Changes to a nanobody directed at a Nocardioides luti acyl-CoA thioesterase

A cysteine, set in a helix beside a β-sheet, marked the site studied on this acyl-CoA thioesterase from Nocardioides luti. The binder was a 126-residue nanobody, numbered sequentially along its chain rather than by an antibody scheme. All structures and binding changes were computed, and none was measured at the bench.

Target sequence: MDAMGHVNNVVYFRYFETVRIECFAALGLGPIGKATDVGPILHSTSCRYRIPLTHPDTVTVGARIGEVGEDRFDMTYRVVSHRHGAVAAEGQALVVTFSYSTGTKAPVPDELRTRLLELSD

Starting nanobody: QVQLQESGGGLVQAGGSLRLSCAASGNISSFNIMGWYRQAPGKERELVASILRRGRTIYADSVKGRFTISRDNAKNTVYLQMNSLKPEDTAVYYCAAIRFYGGGPDVGGGKGYGYWGQGTQVTVSS

Here is the predicted structure of the unmutated complex.
Amino acid sequence: MDAMGHVNNVVYFRYFETVRIECFAALGLGPIGKATDVGPILHSTSCRYRIPLTHPDTVTVGARIGEVGEDRFDMTYRVVSHRHGAVAAEGQALVVTFSYSTGTKAPVPDELRTRLLELSD
Amino acid sequence: QVQLQESGGGLVQAGGSLRLSCAASGNISSFNIMGWYRQAPGKERELVASILRRGRTIYADSVKGRFTISRDNAKNTVYLQMNSLKPEDTAVYYCAAIRFYGGGPDVGGGKGYGYWGQGTQVTVSS
Repeated sequence: MDAMGHVNNVVYFRYFETVRIECFAALGLGPIGKATDVGPILHSTSCRYRIPLTHPDTVTVGARIGEVGEDRFDMTYRVVSHRHGAVAAEGQALVVTFSYSTGTKAPVPDELRTRLLELSD
Repeated sequence: QVQLQESGGGLVQAGGSLRLSCAASGNISSFNIMGWYRQAPGKERELVASILRRGRTIYADSVKGRFTISRDNAKNTVYLQMNSLKPEDTAVYYCAAIRFYGGGPDVGGGKGYGYWGQGTQVTVSS
């Protein structure tokens, strides 16, 4: 809670991270799911604030898979305030796929691309 | 508000089979990903299998060829058929579901990683 009684801005990015990690785990990209040489790296992320959140409140954080590119894909996020009945914040992330052996960006692996495309619609 | 309830766990001898069911109180066709996770004592929870909205399945390497995930949208139920069970499969098995915003009837359901059941124990004796 910041000095004005609102949720600190960094908390929204923690919400996004939680959803992103769960999504990756469900796609088989988590630590236990055994990563291949190529895995996701967060390139950039942003948040647009609509309604200040205050306690008490219950929030729902949702995500979507956006455009799937050659070596990257987009995610978008929403924070819905149950107290206000509205979207309180929106977020974006650019995720790039990276080869650990070469240390560079790499194409989205075919299996991951197929999984992402099934979710992007 | 969607709730998930697992059933079908129990004690079975190595080499045996069990079928887990996850009944949902709401329309499962709106979930983008449904799946089964498991957690053995002292270990982190791990993905066992996922099924995407259009039917694509994902399996952990340790269960490929032995476990099959499926779903019946009319019954609002997801299944995990577990064959050739090993003592290493002993764990609490959890059903989980993830709904992306704008893809379903509402945005409710927890912290964005969706909905979780209470778990069902599977014990495989040697």

In the starting model, I33 of CDR1 and S50, L52, R56 and I58 of CDR2 faced a helical patch of the target that included A26, L27, R115, E118 and L119. In CDR3, F100 lay between the helices and the sheet, touching the target's C23, while Y101 ran along the strand carrying G62 to R64. Each mutant was made from the template, the best design at that point, and compared with it. All changes were in the nanobody.

1. The CDR3 changes Y101F, G108L, K111P and Y113G improved predicted binding. F101 gave up the tyrosine's hydrogen bond to target T76, but stayed against G62 to R64 and T76 to R78, kept its backbone pairing with A63 and added a backbone hydrogen bond to R64. The ring therefore seemed to matter more than the hydroxyl. P111 met target T60, where lysine had made no lasting contact, and L108 stayed clear of the target. Removing the Y113 ring gave up contact with target T18 and E22, while the nanobody's I98 gained E22 and C23 and its F100 lost C23. No single change could be credited, and all four entered the template.

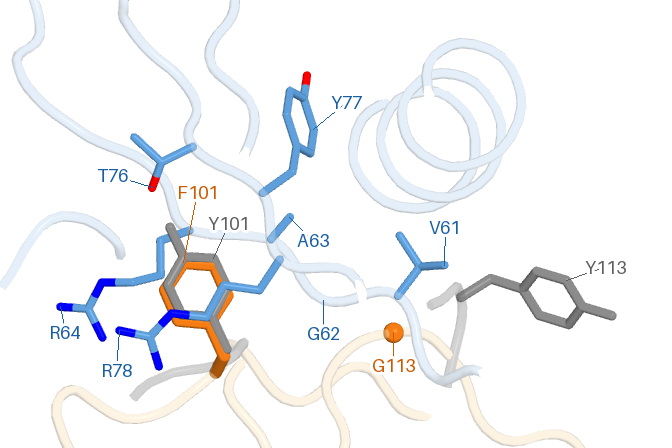
Y101F and Y113G near target V61 to R64 and T76 to R78, with old side chains in gray, new ones in orange and target residues in blue. These views use one predicted model apiece and draw its polar contacts as dashes; only those that persist from model to model count as bonds in the text.

2. With S50R and R56L in CDR2, predicted binding was much weaker. The model could not place this mutant reliably, so only the old contacts offered clues. S50 had hydrogen-bonded to the backbone of target A26, a close approach that may have left no room for arginine. R56 had formed a salt bridge with target E118, to which leucine could offer no polar partner. The template was kept.

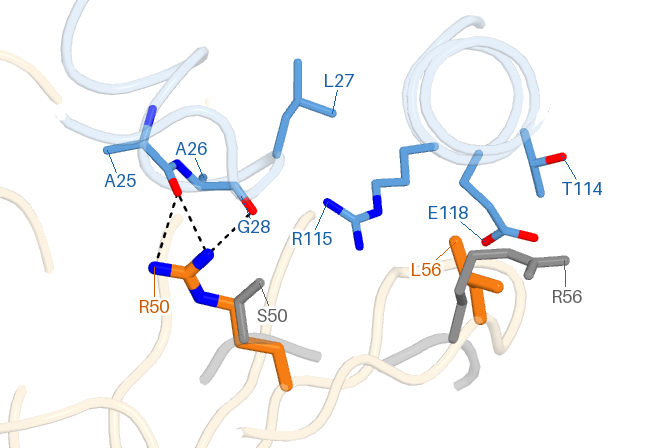
S50R and R56L with target A25 to G28, T114, R115 and E118.

3. Combining I33V, R56K, I58V and G113R sharply reduced predicted binding and left no dependable bound structure. I33 had covered target A26, L27 and L119, and I58 had met L27 and R115, so shortening both may have loosened the nonpolar fit. Lysine preserved the charge at 56, while arginine added bulk where G113 had only grazed target V61 and G62. Although three of the changes were conservative, the set was discarded.

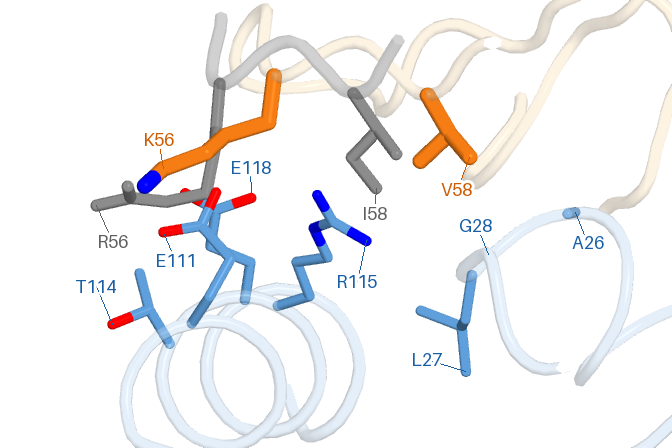
I58V and R56K with target A26 to G28, E111, T114, R115 and E118.

4. F100M and F101Y, in CDR3, were predicted to weaken binding. M100 retained the phenylalanine's contacts with target A63, R64, I65 and L119 and also reached C23. Y101 recovered the hydrogen bond to T76 but lost the backbone bond to R64, reversing the exchange seen in mutant 1. That reversal may have been costly, or a flexible methionine may have filled the space less well than a rigid ring. The contacts did not settle the matter, and both phenylalanines stayed.

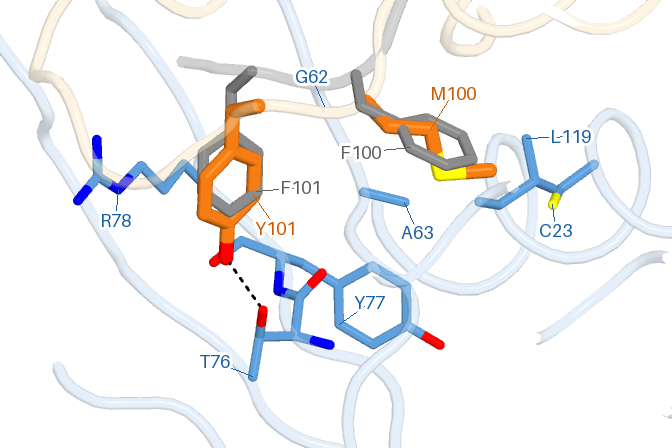
F101Y and F100M with target C23, G62, A63, T76 to R78 and L119.

5. For R54N in CDR2 with F100W in CDR3, predicted binding fell steeply, and the position of the nanobody became uncertain. Asparagine could not reproduce the salt bridge between R54 and the target's terminal D121. Tryptophan may also have been too large for the space that F100 occupied between target A63, I65 and L119. Neither change was retained.

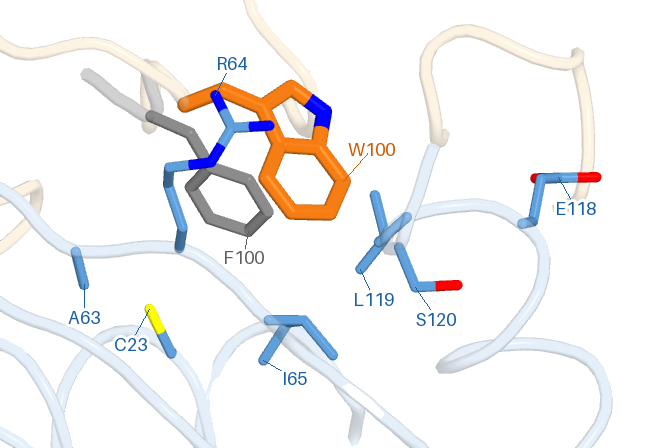
F100W, laid onto the template's pose, with target C23, A63 to I65 and E118 to S120.

6. S50Y in CDR2 and G114Y in CDR3 greatly weakened predicted binding. No trustworthy complex emerged. Both changes put a large ring in place of a very small residue near the same target helix, where S50 had bonded to the A26 backbone and G114 had brushed E22. Crowding at either position was a plausible cause, and the template stood.

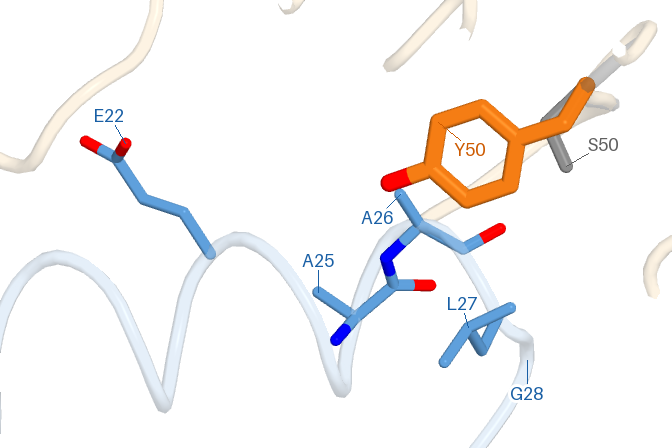
S50Y, laid onto the template's pose, with target E22 and A25 to G28.

7. The mutant carrying I58Y in CDR2 and F100E in CDR3 had far weaker predicted binding, with no well-defined placement. In the template's arrangement, glutamate would have brought a charge against the nonpolar target residues A63, I65 and L119, probably at a high cost in lost hydration. Tyrosine might also have fitted poorly where I58 had rested against target L27 and R115. The pair was dropped.

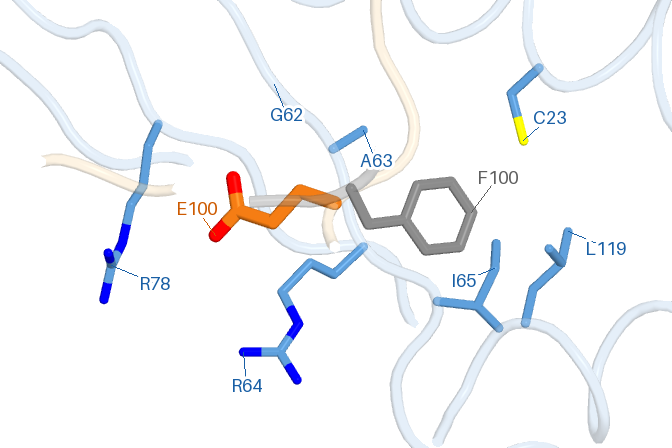
F100E with target C23, G62 to I65, R78 and L119.

8. F100Y and F101Y added a hydroxyl to each of the adjacent CDR3 rings, and predicted binding was strongly reduced. The model found no convincing way to seat the nanobody. Because Y101 had been compatible with a defined complex in the starting design and in mutant 4, suspicion fell mainly on Y100, whose hydroxyl may have lacked room or a partner near target I65 and L119. The template was unaltered.

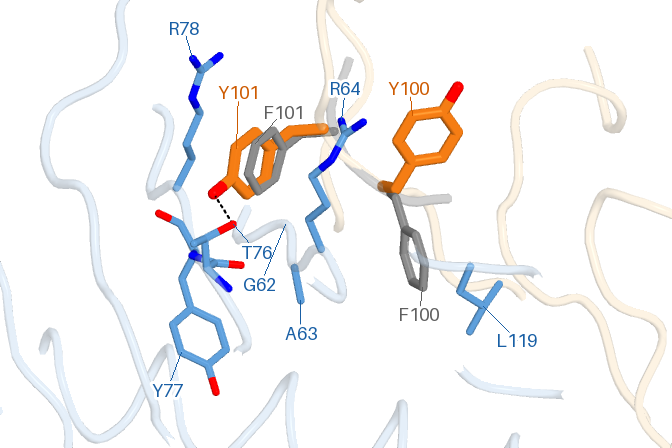
F101Y and F100Y with target G62 to R64, T76 to R78 and L119.

9. With two prolines introduced into CDR3, G103P and V107P, predicted binding was stronger. V107 had made no persistent contact in the template, whereas P107 settled against V80, A86 and V87, a nonpolar patch on the target's sheet. P103, like the glycine before it, only skimmed target R64. Proline restricts the backbone, so either change may also have helped hold the long loop in a suitable shape. Both were carried forward.

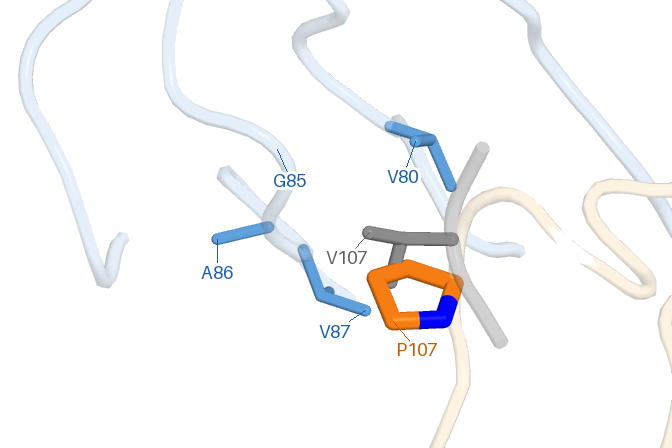
V107P with target V80 and G85 to V87.

10. S50T and L52F in CDR2, together with F101N and P111V in CDR3, were predicted to weaken binding severely. The bound arrangement could not be established. Asparagine removed the broad ring that had lain across the target's strands from G62 to R78, and valine replaced a proline that had touched target T60 and V80. The CDR2 changes added bulk beside the target's A26 backbone and its R115, E118 and L119. Any of these could have contributed, and none was adopted.

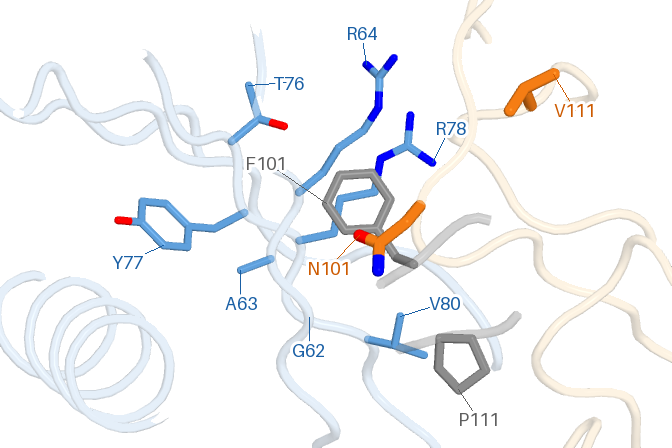
F101N and P111V with target G62 to R64, T76 to R78 and V80.

11. R56T in CDR2 and G114T in CDR3 were predicted to strengthen binding. T56 exchanged the arginine's salt bridge with target E118 for a hydrogen bond, and the nanobody's R54 gained a backbone hydrogen bond to the same glutamate. The nanobody's T114 now lay against target E22 and hydrogen-bonded to it, where glycine had made only slight contact. A bond from framework Y37 to the target's A26 backbone was lost. Short hydroxyl side chains appeared to suit both glutamates, and the salt bridge was dispensable in this combination. The pair joined the template.

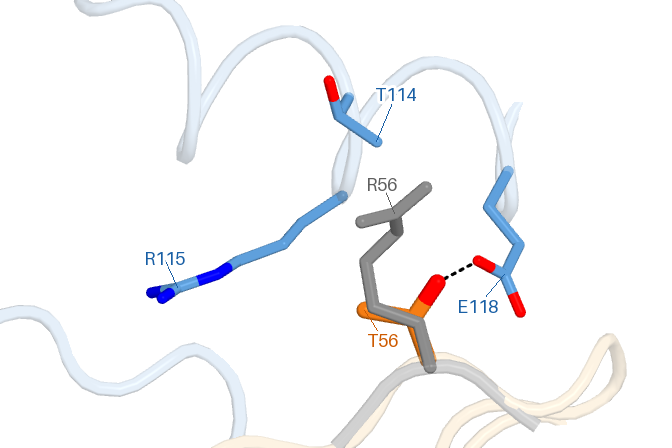
R56T with the target's T114, R115 and E118.

12. Predicted binding was reduced by F100L with G109D, both in CDR3. L100 still touched target A63 and L119 but no longer reached R64 or I65, suggesting that it underfilled the space. Position 109 made no stable target contact as either glycine or aspartate, although the nanobody's G104 lost its backbone hydrogen bond to target R78. The template was retained.

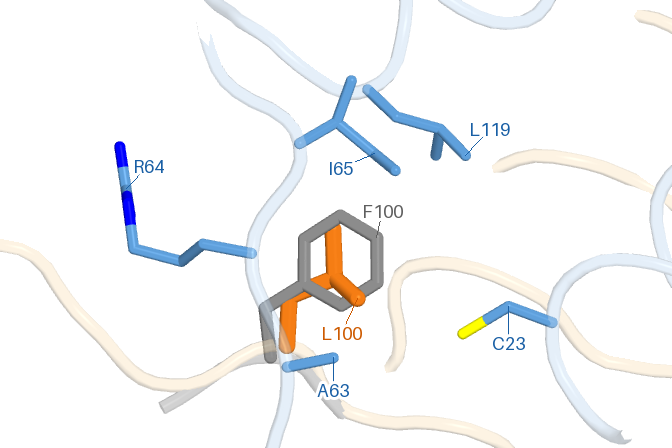
F100L with target C23, A63 to I65 and L119.

13. Pairing F100L with G104D, also in CDR3, weakened predicted binding. Leucine again lost target R64 and I65. D104 kept the backbone hydrogen bond to target R78 but formed no salt bridge with it, and the backbone bonds from F101 to R64 and from G102 to R78 disappeared. The loop seemed less well seated on the sheet, and the mutant was set aside.

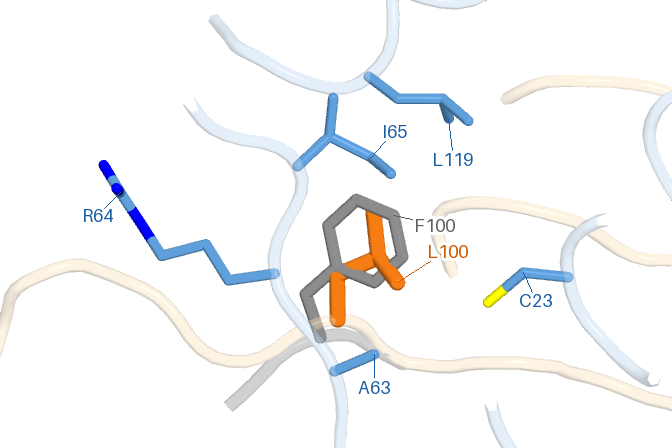
F100L with target C23, A63 to I65 and L119.

14. The CDR3 changes I98V, F101L, G104S and P107I led to much weaker predicted binding. V98 lost the isoleucine's contacts with target E22 and C23. L101 preserved the backbone bonds to A63 and R64 but no longer covered T76, and I107 touched V80 and A86 instead of A86 and V87. S104 kept the backbone bond to target R78, whereas G102 lost its own. New contacts from F100 to C23 and from P103 to R64 did not compensate. Shrinking the side chains at 98 and 101 may have cost the most, and the template did not change.

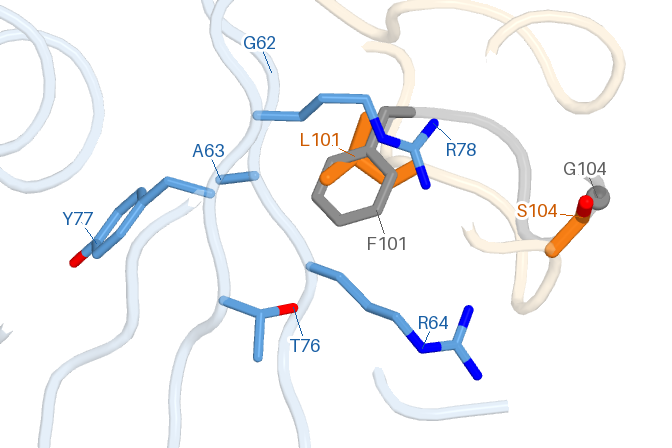
F101L and G104S with target G62 to R64 and T76 to R78.

15. When F100L was combined with P105E in CDR3, predicted binding was weaker. E105 gained a backbone hydrogen bond to target R78, and P103, P107 and L108 picked up contacts with R64, R78 and A86, respectively. However, the backbone bonds from G102 and G104 to R78 and from F101 to R64 were lost, and L100 once more fell short of R64 and I65. The same shortfall beside three different partner changes implicated leucine, although it was never tested alone. This mutant was not kept.

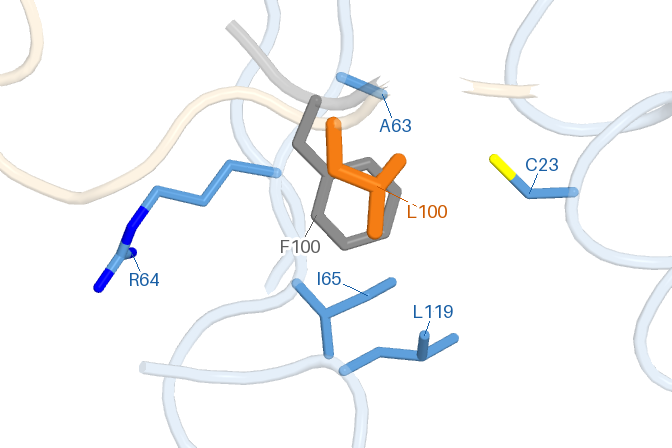
F100L with target C23, A63 to I65 and L119.

The best design was mutant 11, which carried R56T, Y101F, G103P, V107P, G108L, K111P, Y113G and G114T. Its predicted binding was far stronger than that of the starting nanobody, and its interface was modelled with confidence.

Final nanobody: QVQLQESGGGLVQAGGSLRLSCAASGNISSFNIMGWYRQAPGKERELVASILRRGTTIYADSVKGRFTISRDNAKNTVYLQMNSLKPEDTAVYYCAAIRFFGPGPDPLGGPGGTYWGQGTQVTVSS

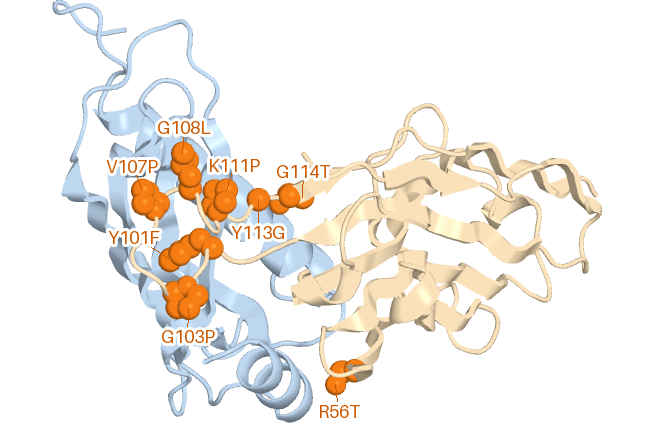
The final complex, with the target in pale blue, the nanobody in pale orange and side chains that differed from the start as orange spheres.

The predictions favored a central pair of phenylalanines in the nanobody, with F100 filling the space by target A63, I65 and L119, and F101 lying across the sheet while its backbone bonded to A63 and R64. Around them, the preferred design used isoleucines at 33, 58 and 98 and leucine at 52 against the target's helices, prolines at 107 and 111 against its sheet, and glycines at 102 and 104 whose backbones bonded to R78. Small hydroxyl side chains suited the polar sites, with S50 at the target's A26 backbone, T56 at E118 and T114 at E22. The changes to avoid, each tested only in combination, were any replacement of F100 or F101, added bulk at 50, a large ring at 114, shortening of the isoleucines and acidic residues in CDR3.